# Substitutions in an antibody Fv against RuvA

The target is Holliday junction branch migration complex subunit RuvA from Salinibacter ruber.

Target sequence: MIDYVSGTLVDKTTDSALVDVNGLGYRVHVPTSTYKRLPDTDEEVTLHTYHYLREDDESLYGFATKAERTVFETMTGVSRVGPKLALSALSAMTPTELRDHVMEGDKSRLTQISGVGTKTADRLIVELRDRLADLDVLEDTSPLSGGSDARAEARADALEALTELGLSKADAERSIRQVLRDNAGIQSADELVRRALKADQE

Starting heavy (HC) and light (LC) chains, each numbered sequentially: VH: QVQLQESGPGLVRPSQTLSLTCTVSGYSISSDYFWSWVRQPPGRGLEWIGYIFYLGKTTYNPSLKSRVTMLRDTSKNQFSLRLSSVTAADTAVYYCARDDYYYTGGEYWDAFDIWGQGSLVTVSS VL: DIQMTQSPSSLSASVGDRVTITCRASQSISSWLNWYQQKPGKAPKLLIYAASSLQSGVPSRFSGSGSGTDFTFTISSLQPEDIATYYCQQHYDEPLTFGQGTKVEIK

This is the structural model for those sequences.
Amino acid sequence: MIDYVSGTLVDKTTDSALVDVNGLGYRVHVPTSTYKRLPDTDEEVTLHTYHYLREDDESLYGFATKAERTVFETMTGVSRVGPKLALSALSAMTPTELRDHVMEGDKSRLTQISGVGTKTADRLIVELRDRLADLDVLEDTSPLSGGSDARAEARADALEALTELGLSKADAERSIRQVLRDNAGIQSADELVRRALKADQE
Amino acid sequence: QVQLQESGPGLVRPSQTLSLTCTVSGYSISSDYFWSWVRQPPGRGLEWIGYIFYLGKTTYNPSLKSRVTMLRDTSKNQFSLRLSSVTAADTAVYYCARDDYYYTGGEYWDAFDIWGQGSLVTVSS
Amino acid sequence: DIQMTQSPSSLSASVGDRVTITCRASQSISSWLNWYQQKPGKAPKLLIYAASSLQSGVPSRFSGSGSGTDFTFTISSLQPEDIATYYCQQHYDEPLTFGQGTKVEIK
Repeated sequence: MIDYVSGTLVDKTTDSALVDVNGLGYRVHVPTSTYKRLPDTDEEVTLHTYHYLREDDESLYGFATKAERTVFETMTGVSRVGPKLALSALSAMTPTELRDHVMEGDKSRLTQISGVGTKTADRLIVELRDRLADLDVLEDTSPLSGGSDARAEARADALEALTELGLSKADAERSIRQVLRDNAGIQSADELVRRALKADQE
Repeated sequence: QVQLQESGPGLVRPSQTLSLTCTVSGYSISSDYFWSWVRQPPGRGLEWIGYIFYLGKTTYNPSLKSRVTMLRDTSKNQFSLRLSSVTAADTAVYYCARDDYYYTGGEYWDAFDIWGQGSLVTVSS
Repeated sequence: DIQMTQSPSSLSASVGDRVTITCRASQSISSWLNWYQQKPGKAPKLLIYAASSLQSGVPSRFSGSGSGTDFTFTISSLQPEDIATYYCQQHYDEPLTFGQGTKVEIK
């Protein structure tokens, strides 16, 4: 299967990228979050891809981060969850936000995704809960450039520390997200842990 | 082949509880799908009553919610309908149906693909 | 609740005629519309799902179209076995609702 495409960005739309790889043009469907991270045309781009293959459907999907691809693959692996729904979810919220809402059983937030009604939200919560619980969605916030982000490392370290102190993964991620929402510049795991524990006590 | 069959009393007195069972053959009701009840008063249109998810969660038509309960018995591969405090207005043919899904255009679409033959329930003193 | 309004409530046509039934939703339902055929004394039978997709085993003379609020069901050449009542049904949101039905008869 095609795991990534790397080449020259020939064209982009709000939901697709055309990548030229040595004379082969790959039309890659992308969520809005990935579209916003695409470079200008004629520049180099690398996308994590998922080759979606059914008897009556074949498409290439692409993502700026591995976390986004993992969520897409996990979602489309569930019966009754198609690629359009998975793209809508990733366009509406981050991998971490989606995981949190599924783990919490938050139907009201899930139904805000285009194409998700009550019936679909119930299925997402039940079918995805276990499949998303083991994902380390915080670890892959970096672009495909191969560099590491000190904020991503601090968040991963803080998550590990909070779970070792007895919080569930979902509670720890929620607390860290809340702290970062209030204090976006924090790059220290110790500071994240300290503030997350204080917020959890309230 | 998947088949659905309604069973239960054909006559119920006013103010009592209507009780029907749908027996499913050829497929386990705990494996997939939503399983539904739909009714049709004589000479009239169809009314959705509710469905039960294969993992047990129920959703009911708000117009009936205060009087309806749906349950399943996975050991007998059956799901049931109870409608309390019935009146003559509840006289209808009651159908059970499978709420299936289809893939096209990158999405899944739901429809009632398999129906029981229907059971007439008359509410009369 | 999403109301489904069918038109006409009944019709008569000759064998071979083109028959058209319309269904209007009280709000947009995208393409979450199904069509069922019910013959006298029988359970409904799914003909069309997702507004226009033909169920397996259904003859190609049946078709559907539309999205949003306005939908059309067509029998291109009416056959004697098509005498039935036809229902549209929205699967967009609970409560799931049906049109009042259209009775089709042969002249």

All structures and binding effects here are model predictions, not experimental findings.

## Tryptophan in place of HC Tyr108

Problem: Report the expected binding outcome relative to the starting design.

Solution: Binding is likely impaired. The tyrosine hydrogen-bonds to target Arg54 and lies against Arg80, Val81 and Gly82, while the variant has no reliably modelled pose. Tryptophan is larger and lacks the hydroxyl, so it may fit poorly. The start remains the running best.

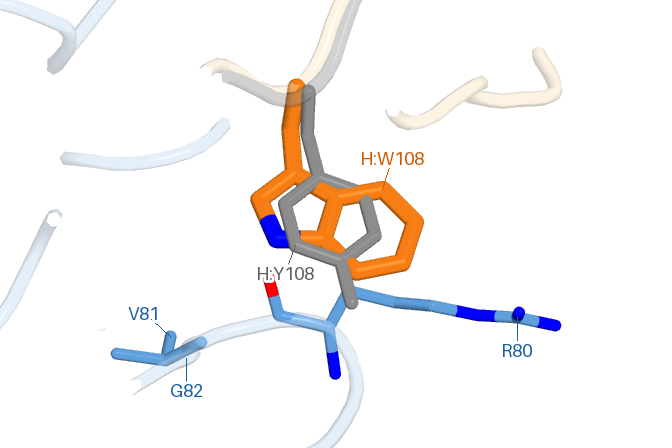
Tryptophan (orange) in place of HC Tyr108 (gray, overlaid on the new pose), with target Arg80, Val81 and Gly82 (blue). Dashes in these pictures mark polar contacts in a single prediction; the text follows the consensus of the predictions, so the two can differ.

## Methionine in place of HC Tyr101

Problem: Is this variant predicted to bind more strongly than the running best?

Solution: No, it is predicted to be weaker. The tyrosine rests against target Arg80, and methionine's placement is uncertain. A flat aromatic ring probably suits arginine better than a flexible chain does.

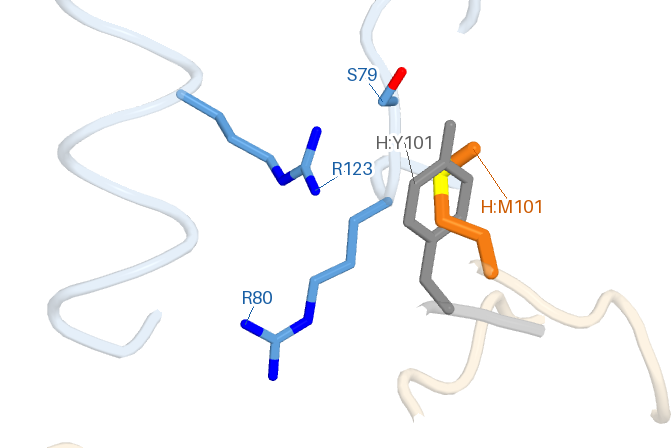
Methionine in place of HC Tyr101, with target Ser79, Arg80 and Arg123.

## Arginine in place of HC Leu55, aspartate in place of LC Glu94

Problem: Describe this variant's modelled binding compared with the running best.

Solution: It is modelled to bind slightly more tightly, and both substitutions carry forward. Arginine keeps leucine's contact with target Val126 and adds a salt bridge to Glu127. The glutamate only grazes target Thr118 and Lys119, whereas the shorter aspartate settles against Thr118, to which LC Asp93 now hydrogen-bonds. Either substitution could supply the gain.

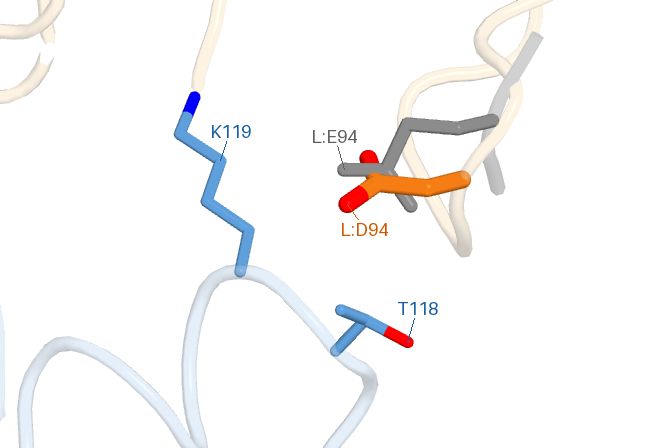
Aspartate in place of LC Glu94, with target Thr118 and Lys119.

## Tyrosine in place of LC Asp93

Problem: Does this substitution weaken predicted binding?

Solution: Yes, it probably does, so aspartate stays. Aspartate hydrogen-bonds to the backbone and side chain of target Thr118, which tyrosine hardly reaches. A compact acceptor seems preferable, although heavy-chain contacts also shift.

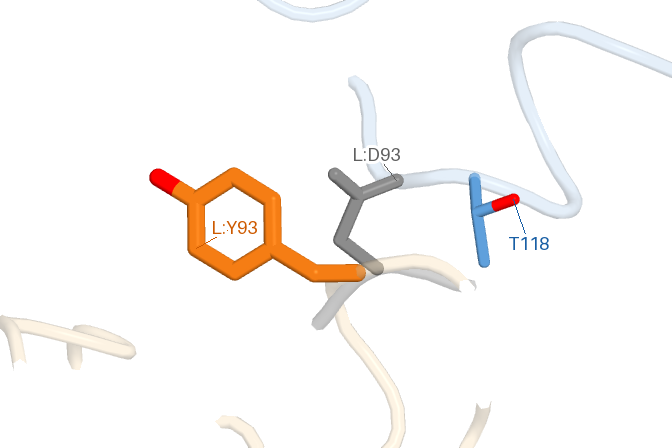
Tyrosine in place of LC Asp93, overlaid in the new pose, with target Thr118.

## Leucine in place of HC Arg55, threonine in place of HC Tyr103

Problem: Does this pair reduce predicted affinity?

Solution: Yes, predicted affinity falls sharply, and no dependable pose emerges. Leucine cannot form arginine's salt bridge to target Glu127. Threonine is probably too short to replace a tyrosine that spans target Arg54, Asp57 and Pro83 and hydrogen-bonds to Asp57. Neither effect is isolated.

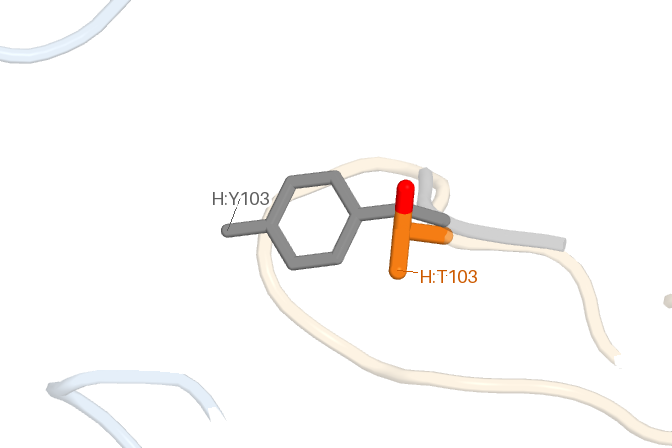
Threonine in place of HC Tyr103, overlaid in the new pose, with no target residue near enough to draw.

## Leucine in place of HC Arg55, serine in place of HC Asp100

Problem: Report the expected binding outcome relative to the running best.

Solution: Binding is likely impaired, and the pose is unresolved. Leucine again removes the charge facing target Glu127. HC Asp100 has no consistent target contact, so contacts cannot explain any part serine plays.

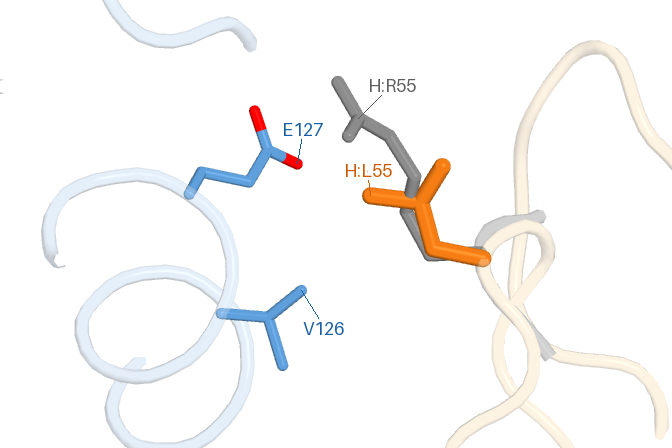
Leucine in place of HC Arg55, with target Val126 and Glu127.

## Leucine in place of HC Arg55, alanine in place of LC His91

Problem: Is this variant predicted to bind more strongly than the running best?

Solution: No, it is predicted to be far weaker, with no trustworthy pose. Alanine cannot make histidine's hydrogen bond to target Lys119, which may compound the loss of the salt bridge to Glu127.

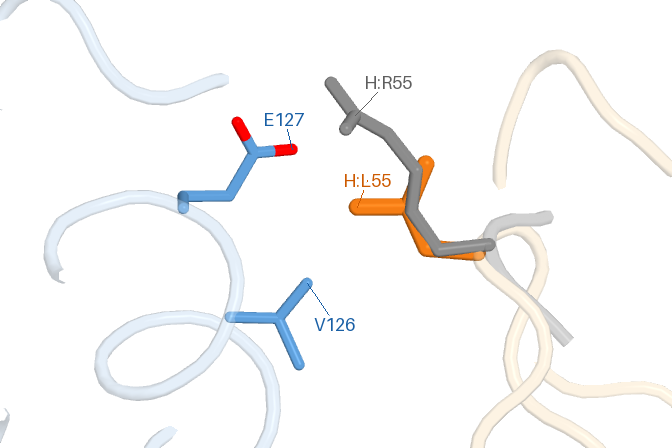
Leucine in place of HC Arg55, with target Val126 and Glu127.

## Tyrosine in place of HC Phe34

Problem: Describe this variant's modelled binding compared with the running best.

Solution: It is modelled to bind far more tightly and becomes the running best. Phenylalanine touches only target Lys119. Tyrosine also meets target Arg80, which gains a salt bridge from HC Asp99. The hydroxyl plausibly suits this charged environment while the ring preserves packing, outweighing some lost light-chain contacts with target Thr118.

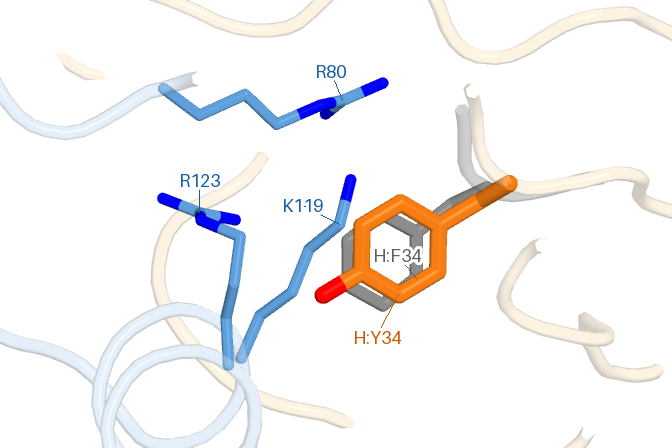
Tyrosine in place of HC Phe34, with target Arg80, Lys119 and Arg123.

## Asparagine in place of HC Asp32, histidine in place of HC Phe53

Problem: Does this pair weaken predicted binding?

Solution: No, predicted binding looks about the same, and the running best stands. Aspartate only brushes target Ser79, whereas asparagine hydrogen-bonds to it and, through its own backbone, to Arg80. The smaller histidine gives up most of phenylalanine's packing against target Arg123, Val126 and Glu127. Gains and losses may cancel.

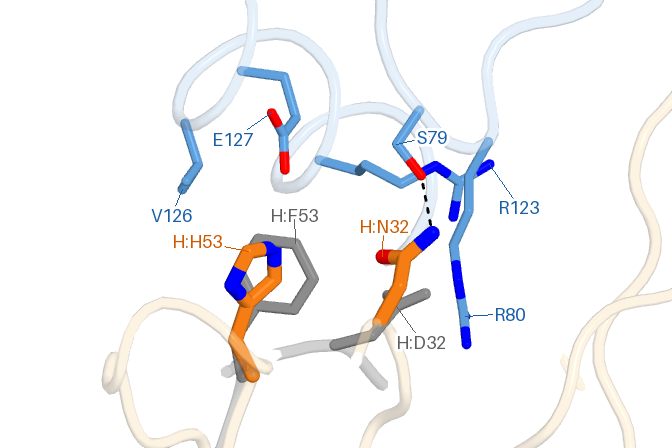
Histidine in place of HC Phe53 and asparagine in place of HC Asp32, with target Ser79, Arg80, Arg123, Val126 and Glu127.

## Asparagine in place of LC Tyr92

Problem: Does this substitution reduce predicted affinity?

Solution: Yes, predicted affinity decreases. Tyrosine covers the target loop from Gly115 to Gly117 and makes a backbone-to-backbone hydrogen bond with Thr118. Asparagine merely skims Gly117. This glycine-rich surface seems to favor a broad ring.

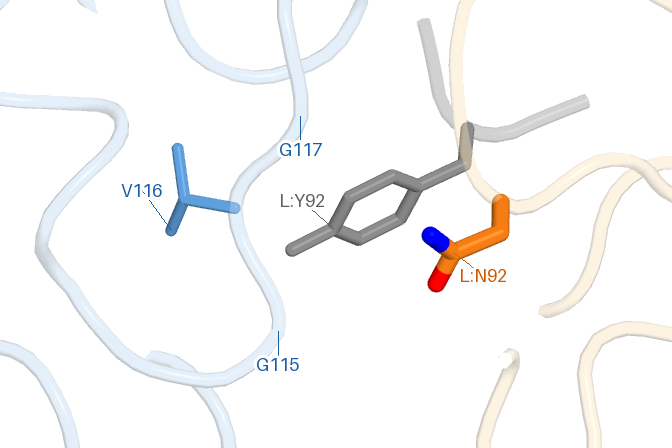
Asparagine in place of LC Tyr92, with target Gly115, Val116 and Gly117.

## Tyrosine in place of HC Phe53, aspartate in place of HC Glu107

Problem: Report the expected binding outcome relative to the running best.

Solution: Binding is likely improved, and both substitutions carry forward. Tyrosine retains the packing against the target helix at Arg123, Val126 and Glu127 and adds a hydrogen bond to Glu127. Glutamate scarcely meets target Lys84 and Leu85, whereas aspartate rests against Lys84 and hydrogen-bonds to the Leu85 backbone. Either new bond may help.

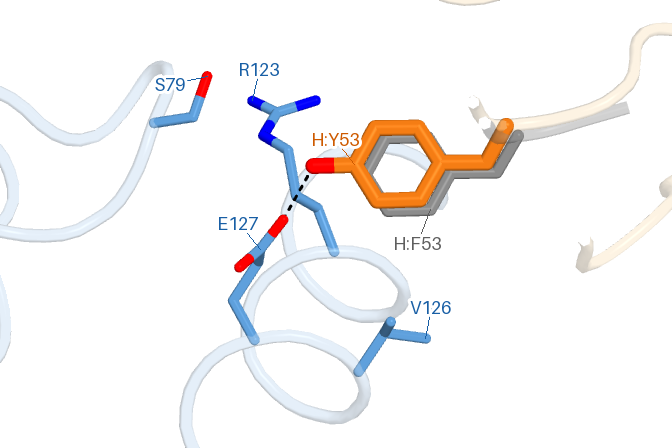
Tyrosine in place of HC Phe53, with target Ser79, Arg123, Val126 and Glu127.

## Histidine in place of HC Asp32, leucine in place of HC Gly106

Problem: Is this variant predicted to bind more strongly than the running best?

Solution: No, it is predicted to be far weaker. Histidine contacts target Ser79 more fully than aspartate does. Leucine keeps glycine's backbone bond to target Lys84 and adds packing there and at Pro83. However, HC Tyr103 loses its packing against target Tyr52, Arg54 and Asp57. Leucine may displace this nearby tyrosine, though histidine could share the blame.

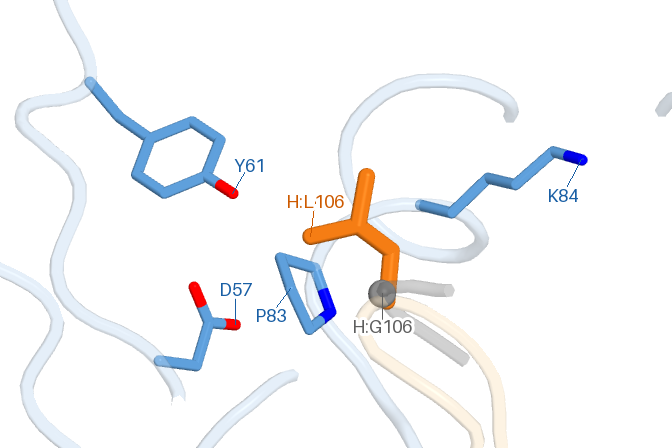
Leucine in place of HC Gly106, with target Asp57, Tyr61, Pro83 and Lys84.

## Glutamine in place of HC Asp107

Problem: Describe this variant's modelled binding compared with the running best.

Solution: It is modelled to bind more weakly. Glutamine still touches target Lys84 but loses the bond to the Leu85 backbone, and HC Tyr34 and HC Tyr54 also lose hydrogen bonds. Glutamate likewise lacks that backbone bond, so aspartate's short reach may matter alongside its charge.

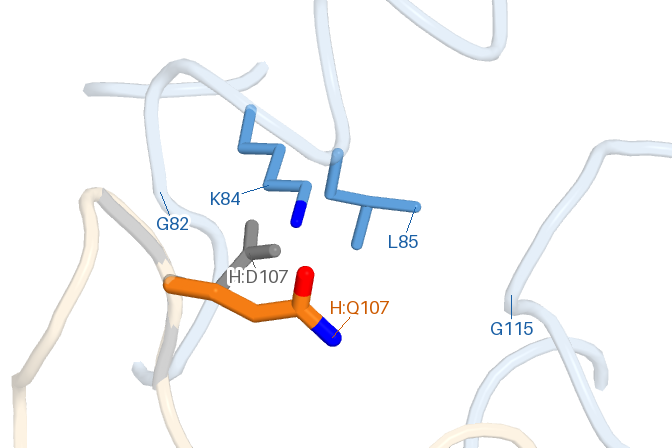
Glutamine in place of HC Asp107, with target Gly82, Lys84, Leu85 and Gly115.

## Asparagine in place of HC Gly106

Problem: Does this substitution weaken predicted binding?

Solution: No, predicted binding looks unaffected, and glycine stays. Asparagine preserves the backbone bond to target Lys84 and adds a hydrogen bond to Asp57, perhaps offset by HC Tyr103 losing contact with target Tyr52. This position can apparently accept a modest polar side chain.

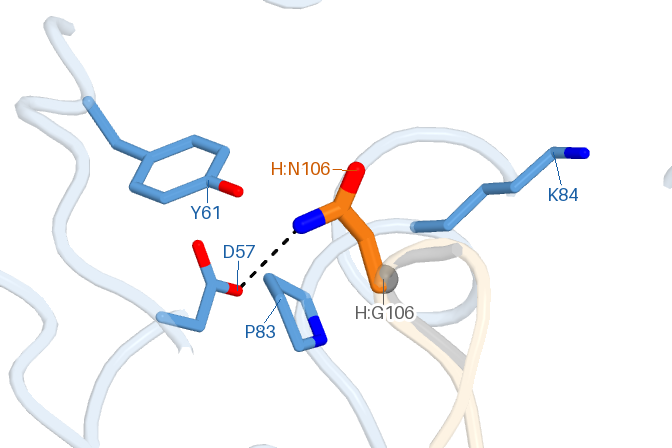
Asparagine in place of HC Gly106, with target Asp57, Tyr61, Pro83 and Lys84.

## What the predictions favor

The overall best design carries HC Tyr34, Tyr53, Arg55 and Asp107 with LC Asp94, and is predicted to bind far better than the start.

Its sequence: VH: QVQLQESGPGLVRPSQTLSLTCTVSGYSISSDYYWSWVRQPPGRGLEWIGYIYYRGKTTYNPSLKSRVTMLRDTSKNQFSLRLSSVTAADTAVYYCARDDYYYTGGDYWDAFDIWGQGSLVTVSS VL: DIQMTQSPSSLSASVGDRVTITCRASQSISSWLNWYQQKPGKAPKLLIYAASSLQSGVPSRFSGSGSGTDFTFTISSLQPEDIATYYCQQHYDDPLTFGQGTKVEIK

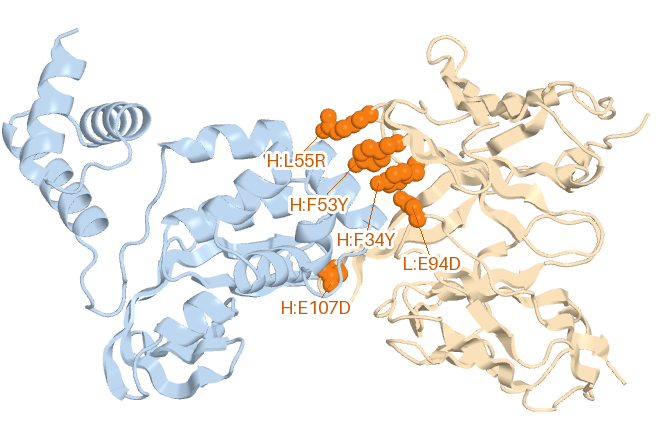
The final complex, with the target pale blue, the binder pale orange and side chains that differ from the start as orange spheres.

The predictions favor tyrosines, which combine broad packing with the ability to hydrogen-bond. HC Tyr34, Tyr101 and Tyr108 gather around target Arg80. HC Tyr103 reaches the target's strand residues Tyr52, Arg54 and Asp57, HC Tyr53 lies along the helix bearing target Val126, and LC Tyr92 covers the glycine-rich loop.

They also favor complementary polar groups. Target Arg80 and Lys119 meet HC Asp99 and Asp110, with LC His91 also bonding to that lysine, while target Glu127 pairs with HC Arg55. Short aspartates at HC 107 and LC 93 engage the target backbone.

The changes to avoid are replacing those tyrosines, lengthening HC Asp107 and possibly putting hydrophobic bulk at HC 106. Added local contacts need not improve predicted binding when established ones are lost.